User: What surface does the binder cover on this thioesterase domain-containing protein from Dimargaritaceae?

The target sequence: MPLHHVRTVFRRFIRHNGFDAAILAQLAIIEATPGRVVCQVPVQQENTNRLGTAHGGWLATIVDVAGSLSIASYGRDKTGVSVDINTSYLSAAKLGDMLTVDAVCLKLGRNLAFTQVDLKVGEKQVATGRHTKHLGGQPPHPAKPEPSS

The starting minibinder: MSRRVIQLDVFVNRFLDEDGKPLYLVIIQAIFRNEDVDDEDNRNYLKRITMILSADITDEELVRIIEDGIKEVLR

This is the structural model for those sequences.
Amino acid sequence: MPLHHVRTVFRRFIRHNGFDAAILAQLAIIEATPGRVVCQVPVQQENTNRLGTAHGGWLATIVDVAGSLSIASYGRDKTGVSVDINTSYLSAAKLGDMLTVDAVCLKLGRNLAFTQVDLKVGEKQVATGRHTKHLGGQPPHPAKPEPSS
Amino acid sequence: MSRRVIQLDVFVNRFLDEDGKPLYLVIIQAIFRNEDVDDEDNRNYLKRITMILSADITDEELVRIIEDGIKEVLR
């Protein structure tokens, strides 16, 4: 089941990376289908800059992680290594806002995966990003139920 | 109604699909600022086109397709 699998992969991200654990602890994965993951995360005090709005680096980390989760939603355990992460900022998110994170894998190729992540508060577009990953060491298709951790 | 382009990105990657066929992924994205809106939180918006193309096209054809896409996004 994509939702359970994506949640398992996210738990591994948190367990293996204290940075992700420190700043994404409140991220909840609420939907997952092959190639798409929807998350929600509240803007809390530790996620804000000194102006009281969501920190741009925190938002970029959401692009990083959610993009990877959209690859995992195909049933993959390993989501590759980053080639490019790009984040553009359109509007502020304020303390207490709930961010909705919509991550899609636009294309899962033989060696590269291309993901797109949109961050919104309600209908307001806060940020949009791209995360391109090299899938080295993974099968080109998620056809094998295998693999390990 | 006036608007200003504040960012234009053209992202092109050549890759192999699952069957080894070479393709281009093209994303053309513009961020606009609506100069007529006083609400600073709602002034910026985006338009985006995503295309998957066969990579057997020529470089000249790729450039033309990108140019047309830029024109469409900025319309």

Expert: It lays its strands across a face of target strands and adjoining loops. Leu90 and Phe114 offer hydrophobic surface amid polar and charged residues, including Lys107, Gln116, Asp118 and Arg130. Positions up to 75 here are the binder's, and higher numbers are the target's. All structures and binding effects described are computed, not measured.

User: What does D17E+D41I+R48E do? Asp17 grazes Gly109 and Arg110, Asp41's backbone hydrogen-bonds to Ser91, and Arg48 bonds to Gln116, Thr128 and Asp118.

Expert: This design is a much poorer predicted binder than the start, with no reliable placement on the target. Replacing Arg48's salt bridge to Asp118 with a like charge is a plausible cause.

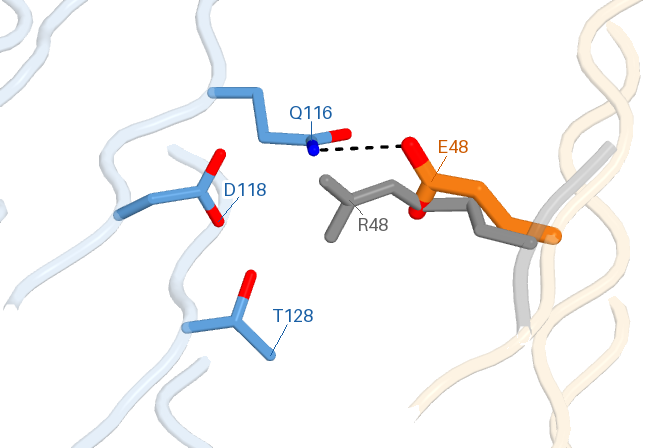
R48E near Gln116, Asp118 and Thr128, with the old side chain gray, the new one orange and target residues blue. The close-ups each come from a single predicted structure, whose polar contacts are dashed; the description keeps to bonds found in a majority of the models.

User: And N13D+E18L+I52D? Asn13 rests on Phe114, Glu18 brushes Leu108 and Arg110, and Ile52 has no lasting contact.

Expert: It is a better predicted binder and becomes the running best. Asp13 stays on Phe114, Leu18 meets Gly109, and Asp52 forms a salt bridge with Lys107. That charge pairing may help, though the mutations share the credit.

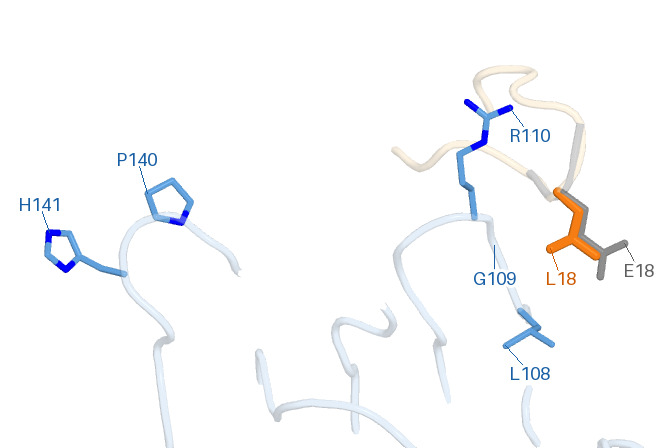
E18L beside Leu108, Gly109 and Arg110.

User: From there, what about F11L+R14M+L46F+R48H? Phe11 lies against Asn86 and Arg130, Arg14 skims Leu112, Leu46 meets Thr128, and Arg48 bridges to Asp118.

Expert: The result is a much poorer predicted binder. Phe46 reaches more of the target, but Leu11 hardly meets Arg130, and His48 only leans on Gln116. Histidine is probably too short and too weakly charged to replace arginine.

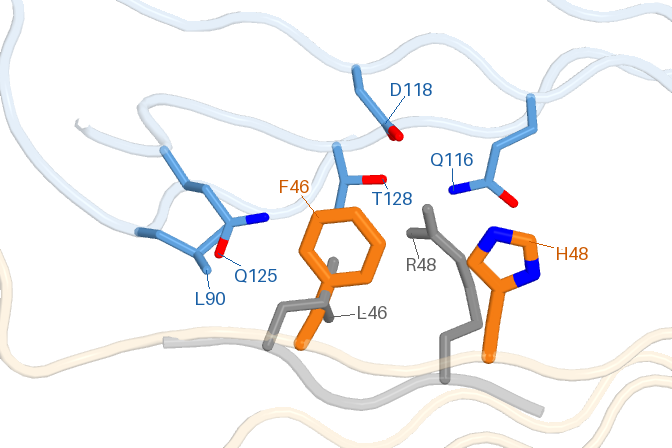
L46F and R48H among Leu90, Gln116, Asp118, Gln125 and Thr128.

User: How does D17G+I27V+L46K+D52N fare? Asp17 lightly touches the loop at Arg110, Ile27 contacts Arg130, Leu46 contacts Thr128, and Asp52 pairs with Lys107.

Expert: It is a far poorer predicted binder, and its position is uncertain. Removing the charge opposite Lys107 and shrinking or charging hydrophobic side chains could each contribute.

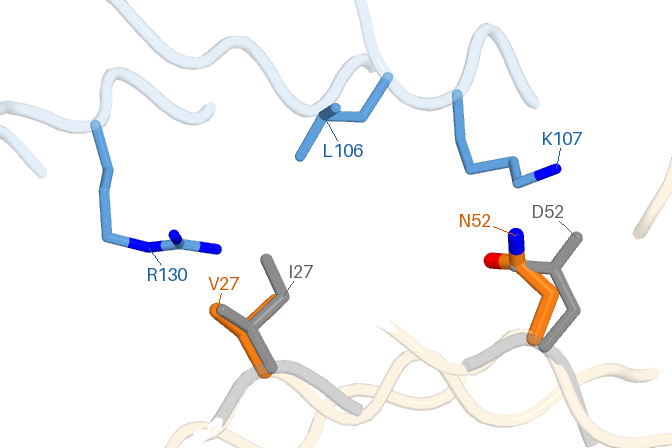
D52N and I27V, overlaid on the earlier design's pose, near Leu106, Lys107 and Arg130.

User: What about Q7V+F11Q+L16Y+D17E? Gln7 hydrogen-bonds to Ser88, Phe11 covers Asn86 and Arg130, Leu16 lies against Arg110, and Asp17 grazes it.

Expert: That makes a poorer predicted binder. Val7 cannot bond to Ser88, and Tyr16 keeps only a backbone bond to Arg110. Gln11 hydrogen-bonds to Arg130, which may not repay the loss of an aromatic ring.

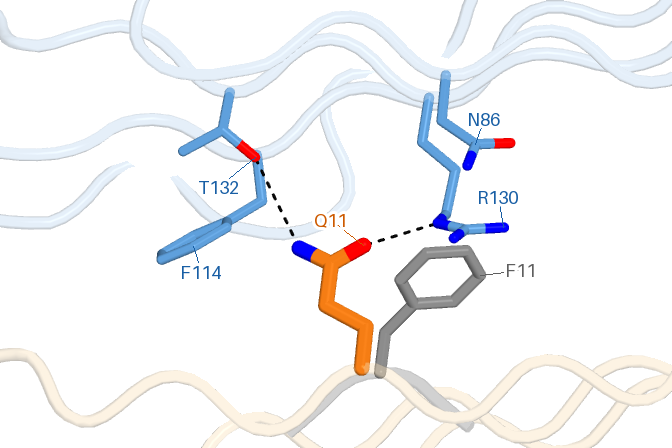
F11Q near Asn86, Phe114, Arg130 and Thr132.

User: And D9W+D17W+L25V? Asp9 and Asp17 just reach Ser88 and the Arg110 loop, respectively, while Leu25 sits against Lys107 and Phe114.

Expert: This is a much poorer predicted binder, with no trustworthy docking. The tryptophans might crowd the interface, or valine might fall short of Phe114.

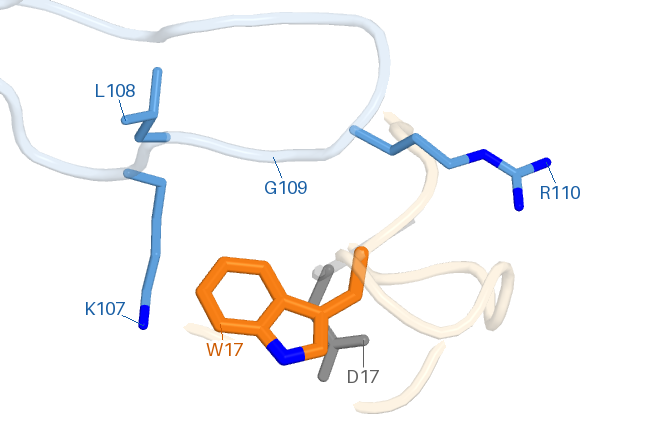
D17W beside Lys107, Leu108, Gly109 and Arg110.

User: What happens with D13L+D17M+L18Q+R48H? Asp13 contacts Phe114, Asp17 and Leu18 lie by Gly109, and Arg48 holds Gln116, Asp118 and Thr128.

Expert: It comes out a far poorer predicted binder. Leu13 stays on Phe114, Met17 reaches Lys107, and Gln18 bonds to the target's loop. His48 scarcely reaches Gln116, so the loss of arginine's bonds may outweigh those additions.

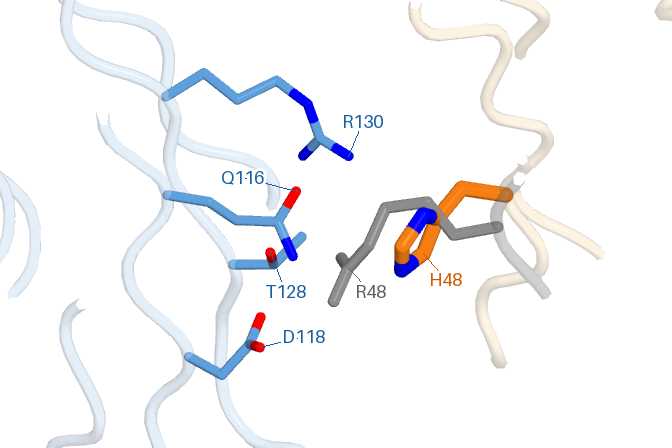
R48H near Gln116, Asp118, Thr128 and Arg130.

User: How about D19E+L25Q+D41F+L46K? Asp19 brushes Arg110, Leu25 contacts Lys107 and Phe114, Asp41 pairs with Lys94, and Leu46 contacts Thr128.

Expert: The design is a much poorer predicted binder and finds no dependable pose. Making both leucines polar probably weakens packing, and phenylalanine cannot form a salt bridge with Lys94.

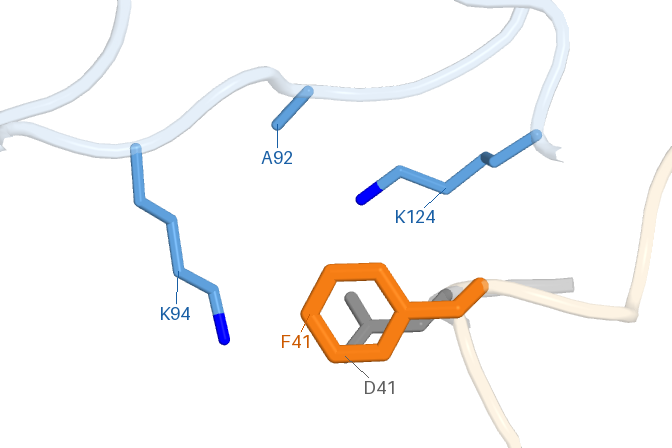
D41F, overlaid on the earlier design's pose, near Ala92, Lys94 and Lys124.

User: And D9P+L16V+L18F+I27L? Asp9 skims Ser88, while Leu16, Leu18 and Ile27 rest against Arg110, Gly109 and Arg130, respectively.

Expert: It is a poorer predicted binder. Phe18 finds Leu108 and Leu27 keeps Arg130, but Val16 retains only its backbone bond to Arg110. Pro9, which lacks a backbone NH, may also disturb its strand.

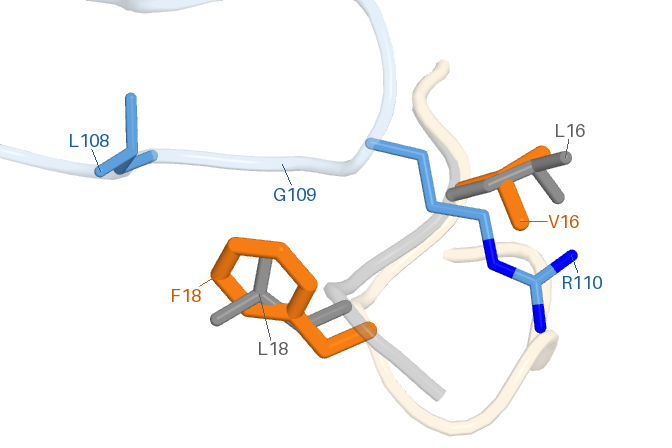
L18F and L16V beside Leu108, Gly109 and Arg110.

User: What does Q7L+R14Q+D17T+R48V give? Gln7 bonds to Ser88, Arg14 and Asp17 make glancing contacts, and Arg48 links Gln116, Asp118 and Thr128.

Expert: It gives a far poorer predicted binder. Leu7 loses the hydrogen bond and Val48 loses steady contact altogether. These polar target residues seem to need polar partners.

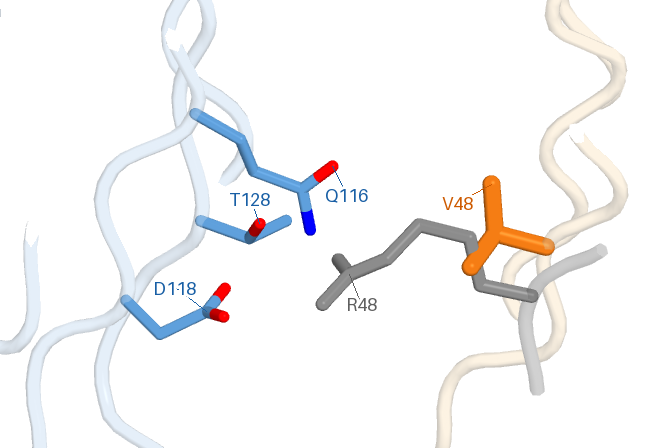
R48V near Gln116, Asp118 and Thr128.

User: What about F11L+D41E+L46F+R48K? Phe11 meets Asn86 and Arg130, Asp41 pairs with Lys94, Leu46 meets Thr128, and Arg48 pairs with Asp118.

Expert: This one is a much poorer predicted binder. Glu41 keeps its salt bridge and Phe46 adds contacts, but Leu11 largely lets go of Arg130. Lys48 bonds to Thr128 yet misses Asp118, suggesting that arginine's branched tip matters as well as its charge.

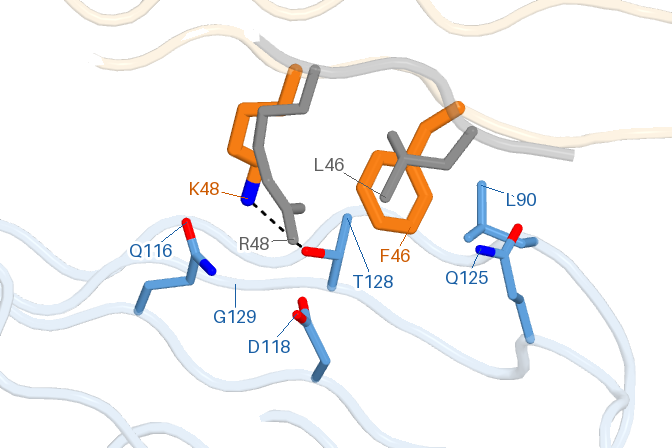
R48K and L46F among Leu90, Gln116, Asp118, Gln125 and Thr128.

User: And Q7L+L25I+I27E+I31Y? Gln7 bonds to Ser88, Leu25 contacts Lys107 and Phe114, Ile27 contacts Arg130, and Ile31 contacts Leu90.

Expert: It is a far poorer predicted binder, without a convincing placement. The missing Ser88 bond or a bulky tyrosine at Leu90 could be responsible, but there are no contacts to judge by.

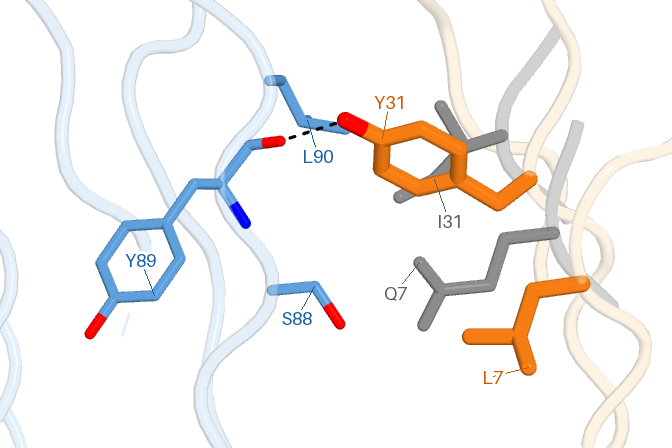
I31Y and Q7L near Ser88, Tyr89 and Leu90.

User: How does F11W+F15Y+I27Q+I28V fare? Phe11 and Ile27 flank Arg130, Phe15 covers Lys107, Gly109 and Phe114, and Ile28 has no regular partner.

Expert: The design is a better predicted binder and takes over as the running best. Trp11 lies against Arg130, Tyr15 keeps the old contacts, and Gln27 hydrogen-bonds to Gln116 and Arg130. A broad ring and an amide plausibly suit the target's arginine, though neither is tested alone.

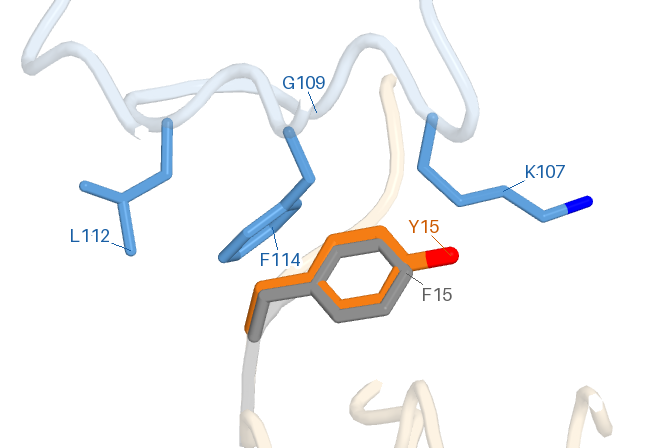
F15Y against Lys107, Gly109, Leu112 and Phe114.

User: Building on that, what about R14Y+L16I+P22A+G69A? Arg14 grazes Leu112, Leu16 shares a backbone bond with Arg110, and Pro22 and Gly69 have no steady target contact.

Expert: It is a better predicted binder, so these mutations carry forward. Ile16 adds side-chain packing against Arg110, while Tyr14 only skims Leu112 and Phe114. The alanines make no steady contact, but Ala69 may stabilize the binder's helix.

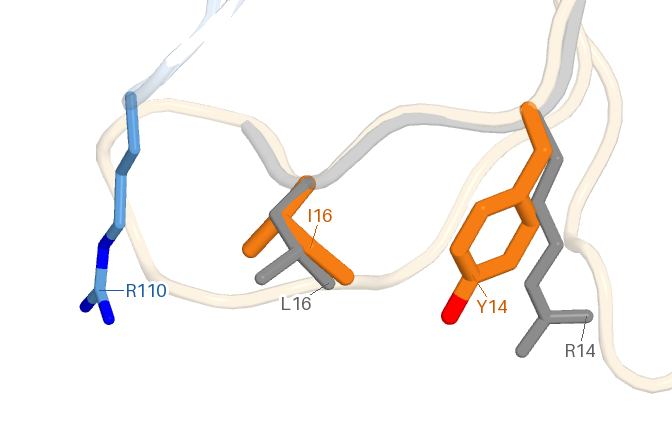
L16I and R14Y near Arg110.

User: And L25M+Q29M+L46F? Leu25 now touches Leu106, Lys107 and Phe114, Gln29 brushes Thr128, and Leu46 touches Leu90, Gln125 and Thr128.

Expert: That is a poorer predicted binder. Met29 settles against Thr128 and Phe46 keeps the same partners, but Met25 loses Leu106. Leucine's branched shape may fit better there.

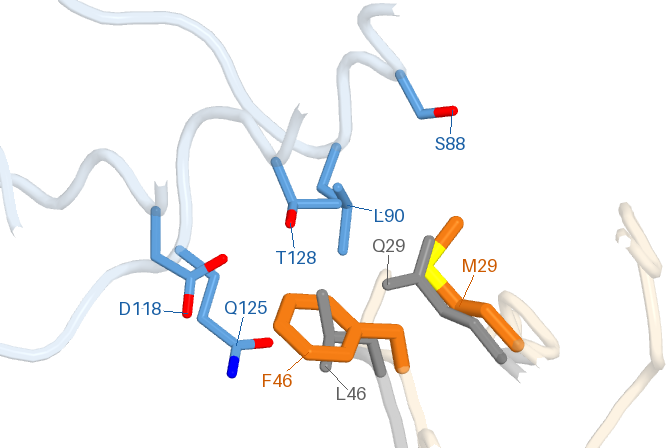
L46F and Q29M among Ser88, Leu90, Asp118, Gln125 and Thr128.

User: What does D13N+Y15F+Q27I+L46V do? Asp13 now pairs with Arg130, Tyr15 covers Phe114, Gln27 bonds to Gln116 and Arg130, and Leu46 spans Leu90, Gln125 and Thr128.

Expert: It yields a much poorer predicted binder. Phe15 keeps its contacts, but Asn13 and Ile27 give up their bonds to Arg130, and Val46 keeps only Leu90. Lost polar pairing and shorter reach probably both count.

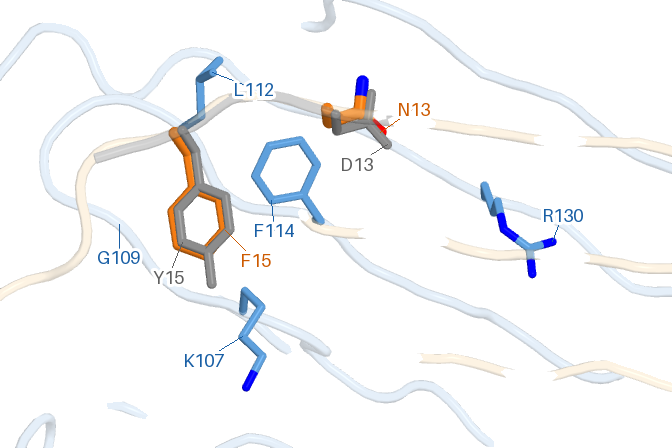
Y15F and D13N near Lys107, Gly109, Leu112, Phe114 and Arg130.

User: How about I16A+N42D+R48E? Ile16 rests against Arg110, Asn42 against Lys124, and Arg48 bonds to Gln116, Asp118 and Thr128.

Expert: This is a poorer predicted binder. Asp42 stays by Lys124, and Ala16 keeps only the backbone bond. Glu48 still bonds to Gln116 but sits close to Asp118, which likely repels it.

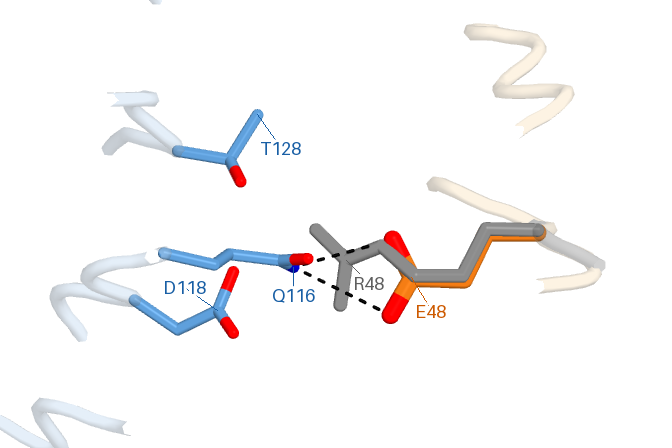
R48E near Gln116, Asp118 and Thr128.

User: And D13W+N42Y+Y45F? Asp13 contacts Phe114 and Arg130, Asn42 contacts Lys124, and Tyr45 grazes Leu90.

Expert: It is about as good a predicted binder as the running best, which stays unchanged. Trp13 spreads over Val83, Asp84, Phe114 and Thr132, perhaps offsetting the lost salt bridge. Tyr42 and Phe45 change little.

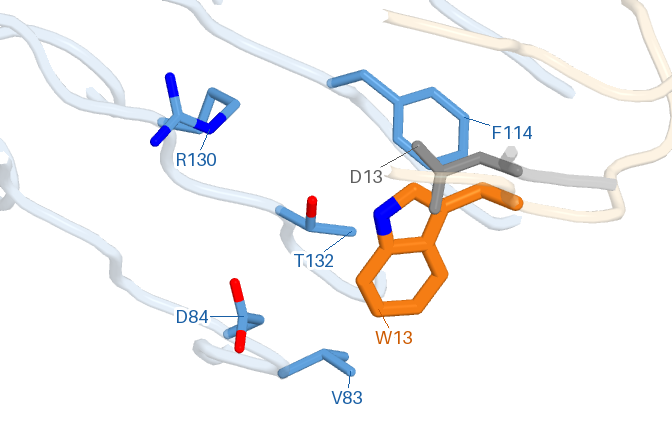
D13W among Val83, Asp84, Phe114, Arg130 and Thr132.

User: What about Y15M+L18K+L46M? Tyr15 covers Lys107, Gly109 and Phe114, Leu18 meets Gly109, and Leu46 spans Leu90, Gln125 and Thr128.

Expert: The result is a poorer predicted binder. Met15 loses Gly109, Met46 has just a backbone bond to Gln125, and Lys18 approaches the target's Arg76. Thinner packing and charge repulsion are likely reasons.

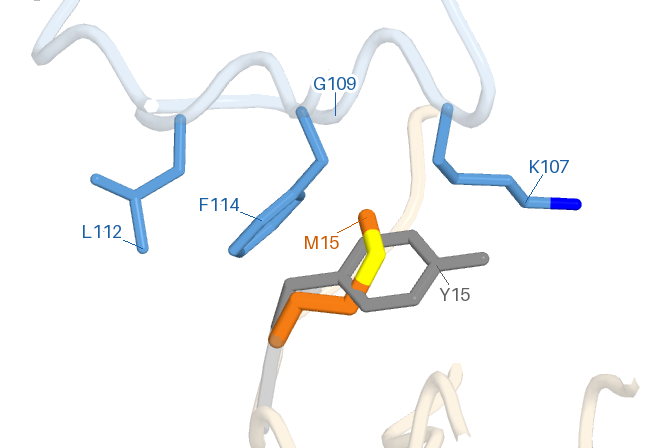
Y15M near Lys107, Gly109, Leu112 and Phe114.

User: Which design is best overall?

Expert: The one combining N13D+E18L+I52D, F11W+F15Y+I27Q+I28V and R14Y+L16I+P22A+G69A. It is a far better predicted binder than the start, with a confidently modelled interface.

Its sequence: MSRRVIQLDVWVDYYIDLDGKALYLVQVQAIFRNEDVDDEDNRNYLKRITMDLSADITDEELVRIIEDAIKEVLR

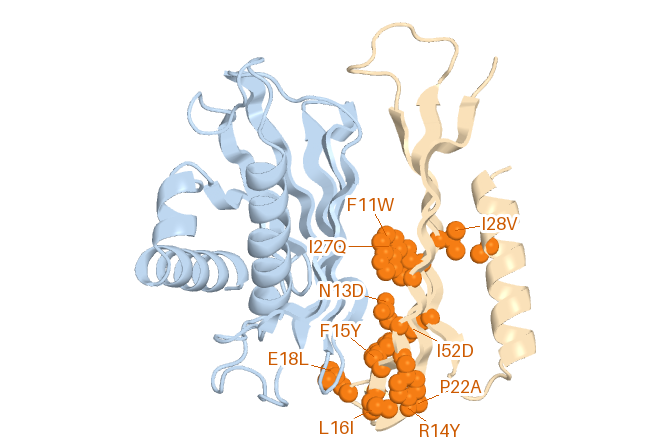
The final complex, with the target pale blue, the binder pale orange and side chains that differ from the start as orange spheres.

User: So what does this target want from a binder?

Expert: The predictions favor Arg48 facing Gln116, Asp118 and Thr128, since every design replacing it fares worse, though always alongside other mutations. Around Arg130 they favor an aromatic ring at 11, glutamine at 27 and aspartate at 13, where tryptophan also seems tolerated. Asp52 complements Lys107, and Gln7 supplies a hydrogen bond to Ser88.

The favored packing comes from Tyr15 and Leu25 over Phe114, Ile16 and Leu18 along the Arg110 loop, and Ile31 and Leu46 at Leu90. The predictions argue against like charges near Asp118 or Arg76, smaller side chains at 11, 16 or 46, and replacing the leucines at 25 and 46, even when a substitute touches more of the target.